User: The target is a DUF7768 domain-containing protein. What is its binding site like?

Expert: It is a mostly helical surface with adjoining loops, where exposed hydrophobic side chains lie among charged and polar ones.

User: Here is the target sequence: MKEIQKRVYVATPYGALKCQDDMRDYLAQNIARQECIKIMHAGYEPVSAVLELSGKLDENTQRELALELGLKMLEECDHIYVCDHPDVKDSKGIAAELEYAKKLGLSQLKLNKNGSAELVLWM

And the starting design, a 68-residue minibinder: SREEVIEAFLELARKLGFTDKEIKELREALEELAEAFPSEDGYARFVEYATLIFDAHLHQHEKRVAAQ

Co-folded model of the target and the binder:
């Protein structure tokens, strides 16, 4: 039996992380991986630009390209999930991803305290 | 409590041979995180992200030790 699983763009911080530069990539990947696991546990296929682009480009020197590729990945998703890490609020990249998801009409996915998912309409 | 979690991580870091500089950096990161999750509802999130922060600092510590 074929089963089509919805894809969720998992938005997590990278450049906005308040950490030493030499651990930024490692910490960002850990956060992204953990948030992707939560999304898989909720029944969705996670899509993470942080994980997909890791080792393929330098986010510090190629920020515009990284954002552009992330927005292209978002176009292939059904929903967007923004994690609740405190550095999200200062992330221009996540703000751009949210704005683009709204323009595309993607529903925002929220996780409840028990780990179940809830879709939130814009407005 | 958040303070108890922070002190537990710092005590573990000291047992693992973190320098005074490394301990100071870890403490500052964990304390900043705790300020971002002040409510009872945020405690589980604080522990979750604190664990990831500790792992990142441990990873860097191990790299520094291996390079010597």
């Amino acid at each position: 039996m074929k089963e089509i699983q919805k894809r969720v763009y998992v938005a997590t911080p990278y450049g906005a992380l308040k950490c030493q530069d030499d651990m930024r990539d490692y910490l960002a990947q850990n956060i992204a991986r953990q948030e992707c696991i939560k999304i898989m546990h909720a029944g969705y296929e996670p899509v993470s630009a942080v994980l997909e682009l890791s080792g393929k480009l330098d986010e510090n020197t190629q920020r515009e390209l990284a954002l552009e590729l992330g927005l292209k990945m978002l176009e292939e998703c059904d929903h967007i999930y923004v994690c609740d890490h405190p550095d999200v609020k200062d992330s221009k990249g996540i703000a751009a991803e949210l704005e683009y998801a709204k323009k595309l009409g993607l529903s925002q996915l929220k996780l409840n305290k028990n780990g179940s998912a809830e879709l939130v309409l814009w407005m | 409590s958040r303070e108890e979690v922070i002190e537990a991580f710092l005590e573990l870091a000291r047992k693992l041979g973190f320098t005074d500089k490394e301990i100071k950096e870890l403490r500052e990161a964990l304390e900043e995180l705790a300020e971002a999750f002040p409510s009872e509802d945020g405690y589980a999130r604080f522990v979750e992200y604190a664990t990831l922060i500790f792992d990142a600092h441990l990873h860097q510590h191990e790299k520094r030790v291996a390079a010597q």

How are its mutants judged?

Expert: All structures and effects on binding come from a computer model, not from measurement. Each mutant is compared with the template, meaning the best design so far.

User: What does H57->V do, in the binder's third helix?

Expert: It is predicted to be very damaging. H57 rests against target M23, and with valine the model cannot place the binder reliably. The short, branched side chain may fail to reach the methionine.

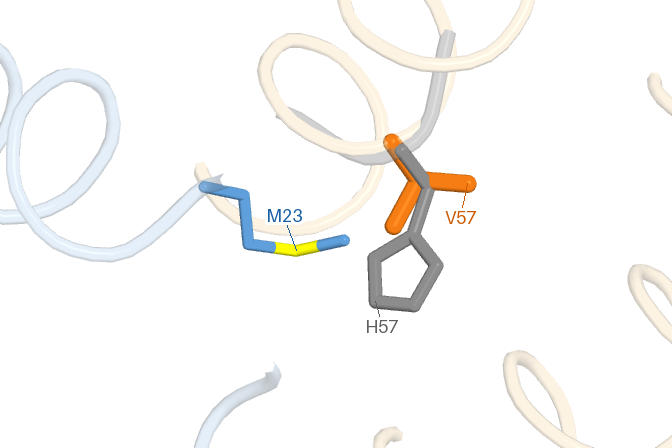
H57->V superimposed on the template's pose beside target M23, with the old side chain gray, the new one orange and target residues blue. In every panel, a dashed line is a polar contact in that particular model; the discussion ignores those that don't recur across predictions.

User: And Y49->D, on the same helix?

Expert: The calculation strongly disfavors it. Y49 lies against target D84 and H85, and hydrogen-bonds to E35, D84 and the H85 backbone. With aspartate, no dependable complex emerges, plausibly because the ring is gone and a negative charge faces two target acids.

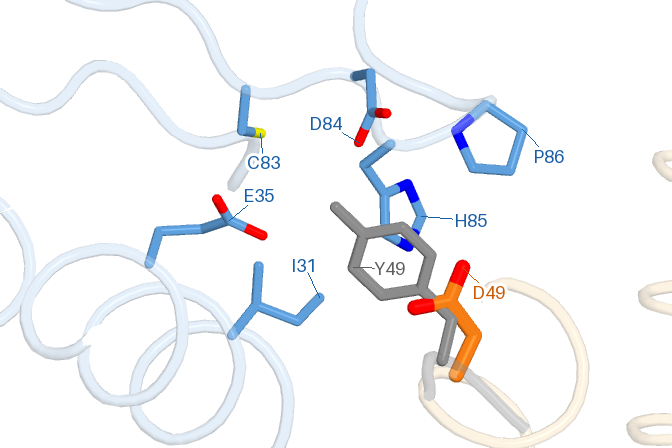
Y49->D with target E35, D84 and H85.

User: What about E48->D, next door?

Expert: The predicted effect is large and positive, so this becomes the template. E48 touches and hydrogen-bonds to target Q34 and forms a salt bridge with K38, but sits near the acidic E35. The shorter aspartate keeps only the salt bridge, suggesting that relief from repulsion outweighs the lost contacts.

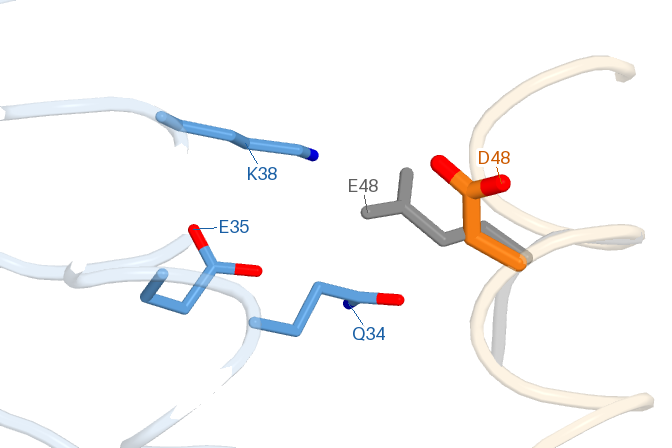
E48->D with target Q34, E35 and K38.

User: How does R45->S fare, a turn earlier in that helix?

Expert: This mutant is far less likely to bind, by the model. Although close to the target's positive K38, R45 forms salt bridges with target E35 and D84. Serine cannot, which may explain why the binder's placement becomes uncertain on this template.

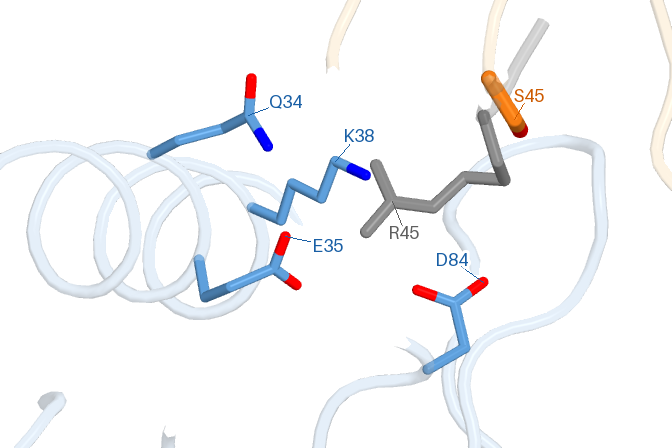
R45->S superimposed on the template's pose, with target E35, K38 and D84.

User: And E32->Y, in the binder's second helix?

Expert: It is computed to be favorable and is carried forward. The glutamate only grazes target K18, whereas tyrosine lies against K18, P86 and D87 and hydrogen-bonds to D87. Aromatic rings generally pair well with proline. Binder I53 also gains contact with target L27.

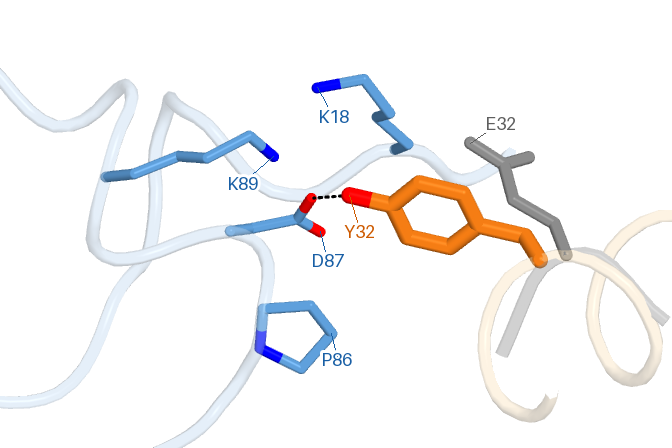
E32->Y with target K18, P86 and D87.

User: What happens with I53->V, in the third helix?

Expert: The calculation favors it, and it joins the template. Isoleucine presses on target L27, which valine hardly reaches, while binder R64 gains a salt bridge with target D22. The smaller residue may let the helix settle differently, but the local contact does not explain the gain.

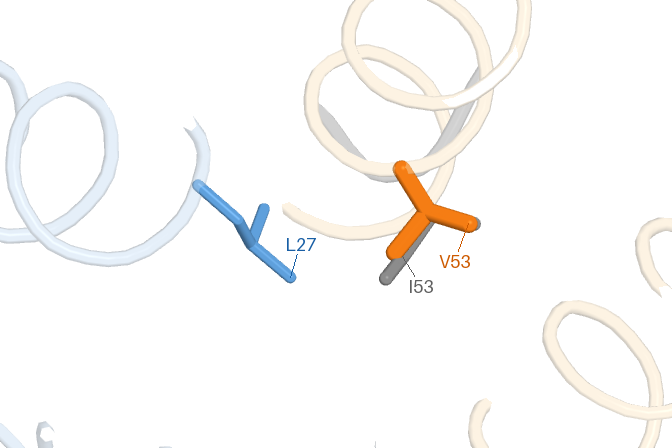
I53->V with target L27.

User: What if E25->N, in the second helix, is combined with Y49->S?

Expert: The pair is computed to be highly unfavorable. Binder position 25 loses its hydrogen bond to target Q20, serine keeps none of the tyrosine's contacts with target D84 and H85, and binder L33 comes away from target P86. Losing the ring looks costly, though this mutant alone cannot apportion the blame.

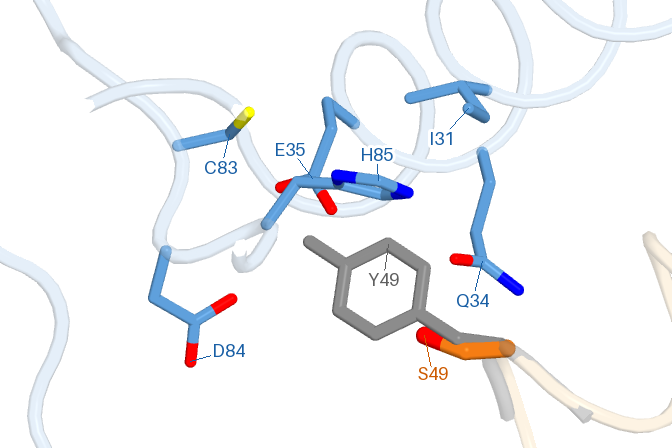
Y49->S with target I31, E35, D84 and H85.

User: And the reversal Y32->E?

Expert: Its predicted effect is strongly negative. The packing around target P86 and the hydrogen bond to D87 disappear, leaving a faint touch on K18. That supports the tyrosine's value, and the template keeps it.

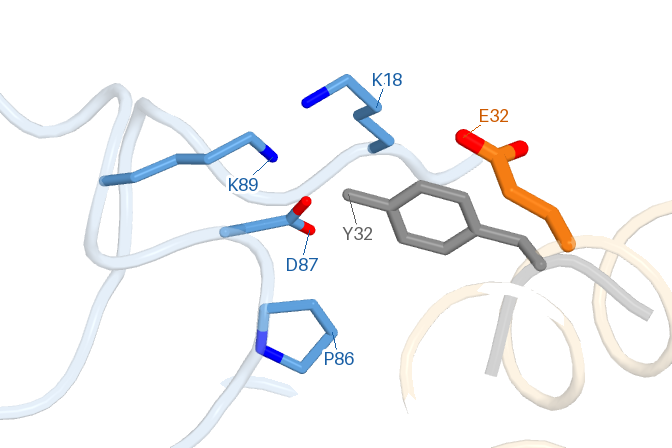
Y32->E with target K18, P86 and D87.

User: What does E3->Q do, in the first helix?

Expert: It is predicted to be tolerated, with about no change. Neither side chain makes lasting contact with the target, and the mutation is not kept.

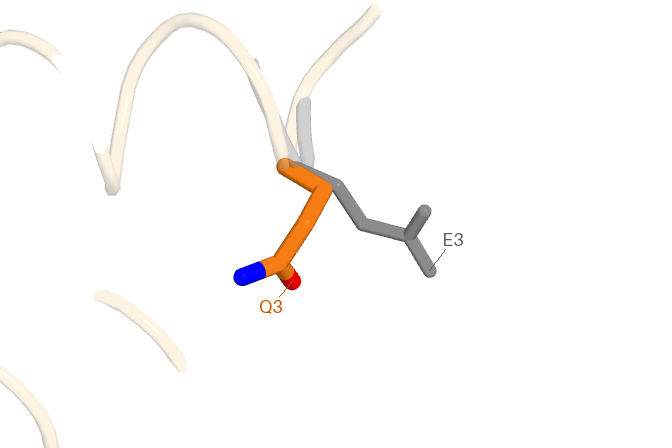
E3->Q, with no target residue near enough to draw.

User: How about A36->E, in the second helix, together with R45->S?

Expert: That combination is disfavored by the calculation. Binder E36 keeps alanine's contact with target P86 and adds a salt bridge to K89. Binder S45 trades arginine's bridges to target E35 and D84 for a hydrogen bond to D84, and binder R64 loses its bridge to target D22. The new interactions apparently fall short of replacing the old.

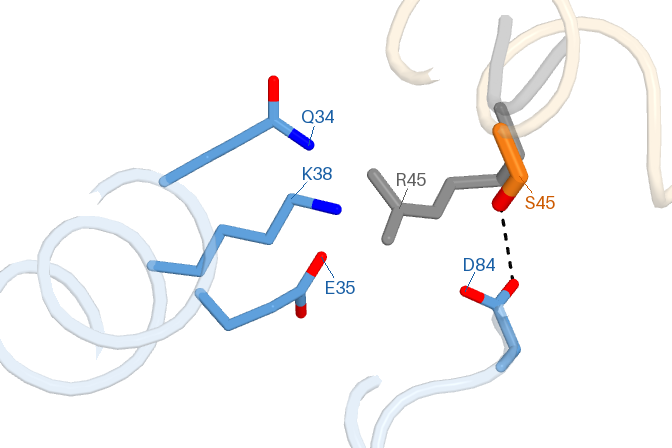
R45->S with target E35, K38 and D84.

User: And H59->W, late in the third helix?

Expert: By the model, binding becomes much less likely. H59 leans on target Y26, but tryptophan finds no stable partner and the binder shifts. Binder Y32 loses its packing against target D87, and binder R64 its bridge to target D22. The larger ring may not fit the original arrangement.

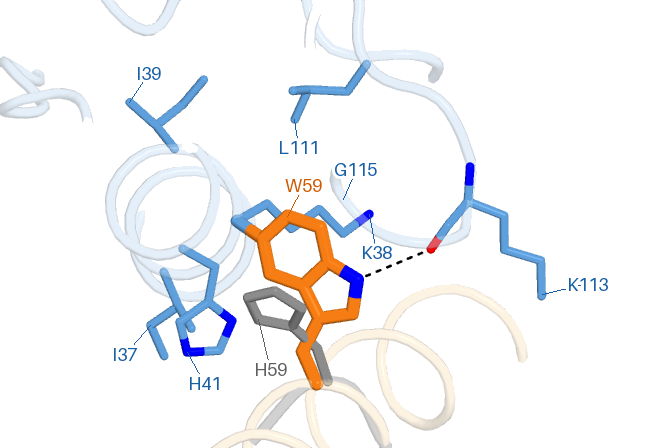
H59->W, with the template laid onto the mutant's pose, near target I37, K38, H41 and K113.

User: What about L52->Q, midway along that helix?

Expert: It is predicted to be severely damaging. L52 nestles among target N30, I31 and Q34, and glutamine leaves the model without a trustworthy arrangement. Burying a polar amide in that spot is probably expensive.

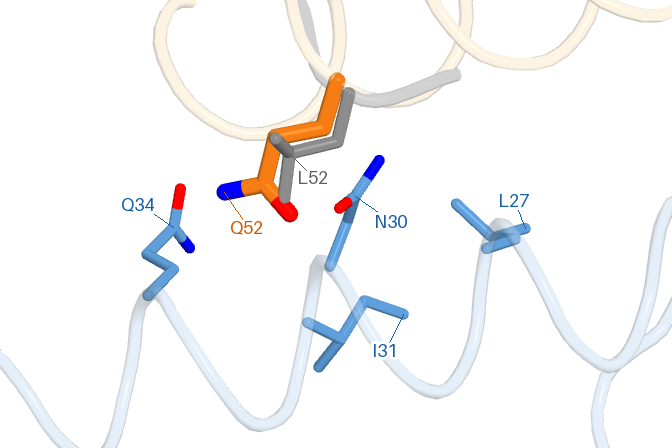
L52->Q superimposed on the template's pose, with target N30, I31 and Q34.

User: And F37->T, in the loop after the second helix?

Expert: The predicted effect is negative. F37 covers target D84 and P86, while threonine merely brushes P86. Binder R45 and R64 also lose their bridges to target E35 and D22, respectively. New contacts from binder Y49 to target P86 and binder A56 to target M23 seem not to compensate.

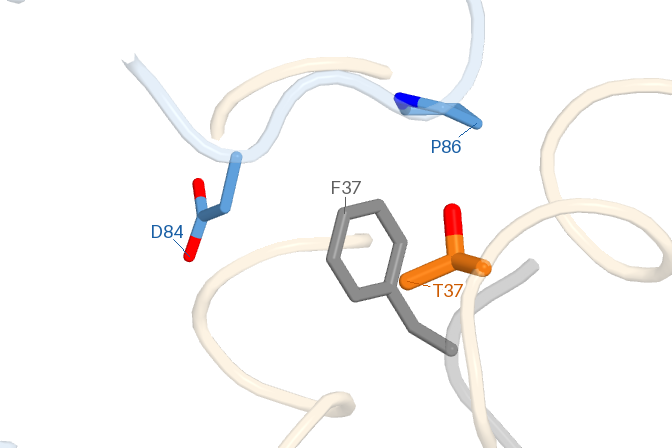
F37->T with target D84 and P86.

User: What comes of L12->K, in the first helix, paired with R45->S?

Expert: Together they are predicted to be advantageous, and both enter the template. Position 12 has no persistent target contact before or after. S45 again replaces arginine's salt bridges with a hydrogen bond to target D84, and removes a positive charge near target K38. Binder A56 gains contact with target M23, while binder D55 loses its hydrogen bond to target Y26. Since R45->S also appears in two disfavored mutants, these contacts do not explain the gain, and neither mutation can take sole credit.

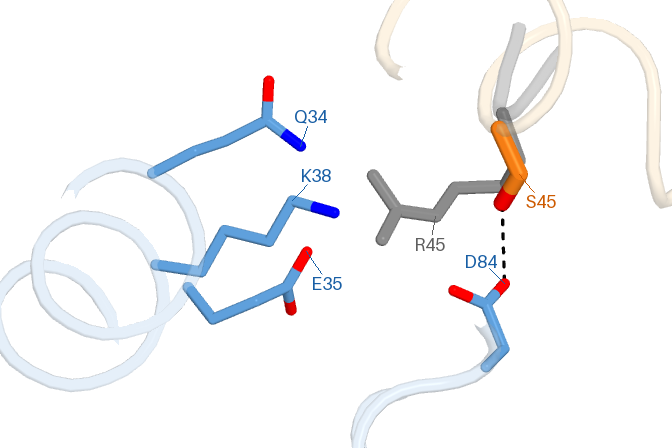
R45->S with target Q34, E35, K38 and D84.

User: What does E25->Y do?

Expert: It is computed to be very unfavorable. E25 hydrogen-bonds to target Q20, and with tyrosine the model finds no convincing complex. The ring may be too bulky there.

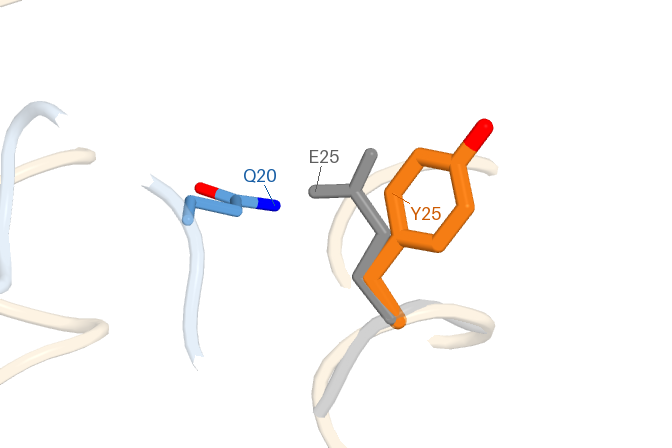
E25->Y superimposed on the template's pose, with target Q20.

User: And E25->N by itself?

Expert: The predicted effect is about neutral, so E25 stays. Asparagine scarcely reaches target Q20, which suggests the hydrogen bond is dispensable. It also points to Y49->S as the likely problem in the earlier pair, although the template has since changed.

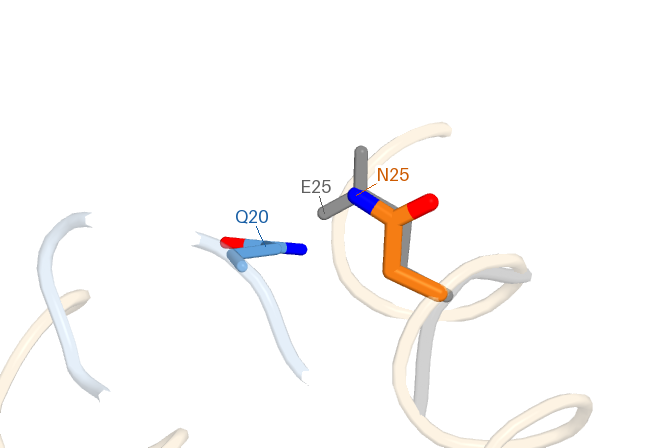
E25->N with target Q20.

User: How does V53->L compare?

Expert: This mutant is less likely to bind, by the model. Both residues only skim target L27, but binder A56 loses contact with target M23. With isoleucine also ranking below valine, a smaller side chain may help neighboring positions seat.

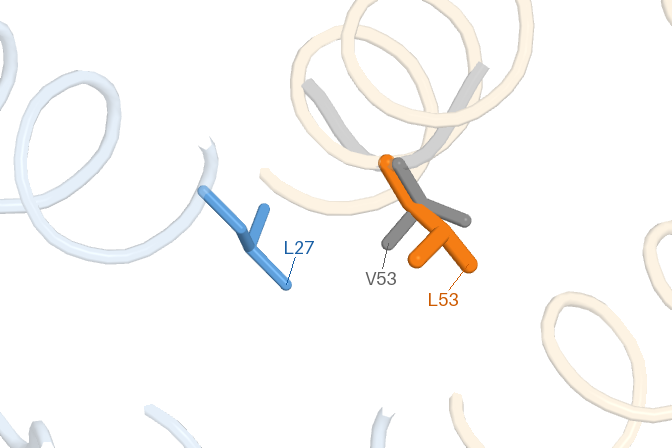
V53->L with target L27.

User: And F37->Q?

Expert: The calculation disfavors it. Glutamine still meets target P86 but no longer D84, and binder Y32 loses its own contact with that proline. As with threonine, a polar side chain seems a poor substitute for the ring.

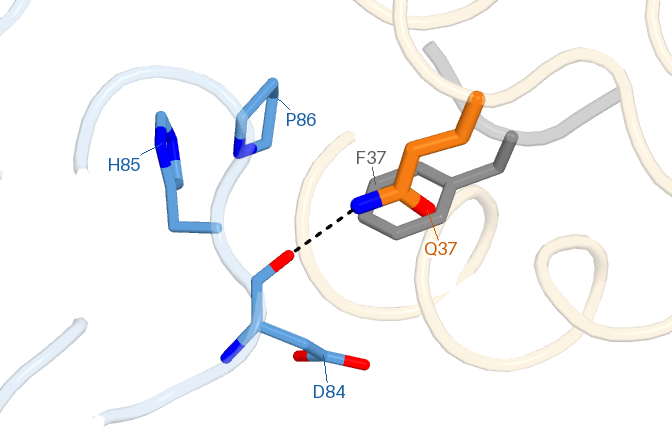
F37->Q with target D84, H85 and P86.

User: Which design is best overall?

Expert: The one carrying L12->K, E32->Y, R45->S, E48->D and I53->V. By the model, it is far more likely to bind than the start, and its interface is predicted with confidence.

Its sequence is: SREEVIEAFLEKARKLGFTDKEIKELREALEYLAEAFPSEDGYASFVDYATLVFDAHLHQHEKRVAAQ

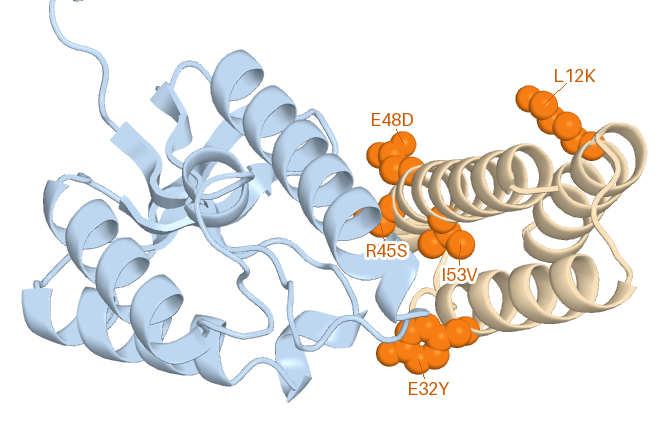
The final complex, with the target pale blue, the binder pale orange and side chains that differ from the start as orange spheres.

User: So what does this target want from a binder?

Expert: The predictions favor two contact areas. Along the binder's third helix, hydrophobic L52 sits against target N30, I31 and Q34, and Y49 combines ring packing with hydrogen bonds around target E35, D84 and H85. Binder A56, H57, H59 and Q60 cover the target patch of D22, M23, Y26 and L27. In the second area, binder Y32, L33, A36 and F37 surround target P86, with aromatic rings preferred at 32 and 37.

At the margins, the calculation prefers the shorter aspartate at binder position 48 and valine at 53, and accepts glutamate or asparagine at 25. Serine at 45 is favored only alongside lysine at 12, among the combinations tried. The predictions argue against small polar residues at 49, polar replacements at 37 or 52, glutamate at 32, valine at 57, and bulkier aromatic side chains at 25 or 59.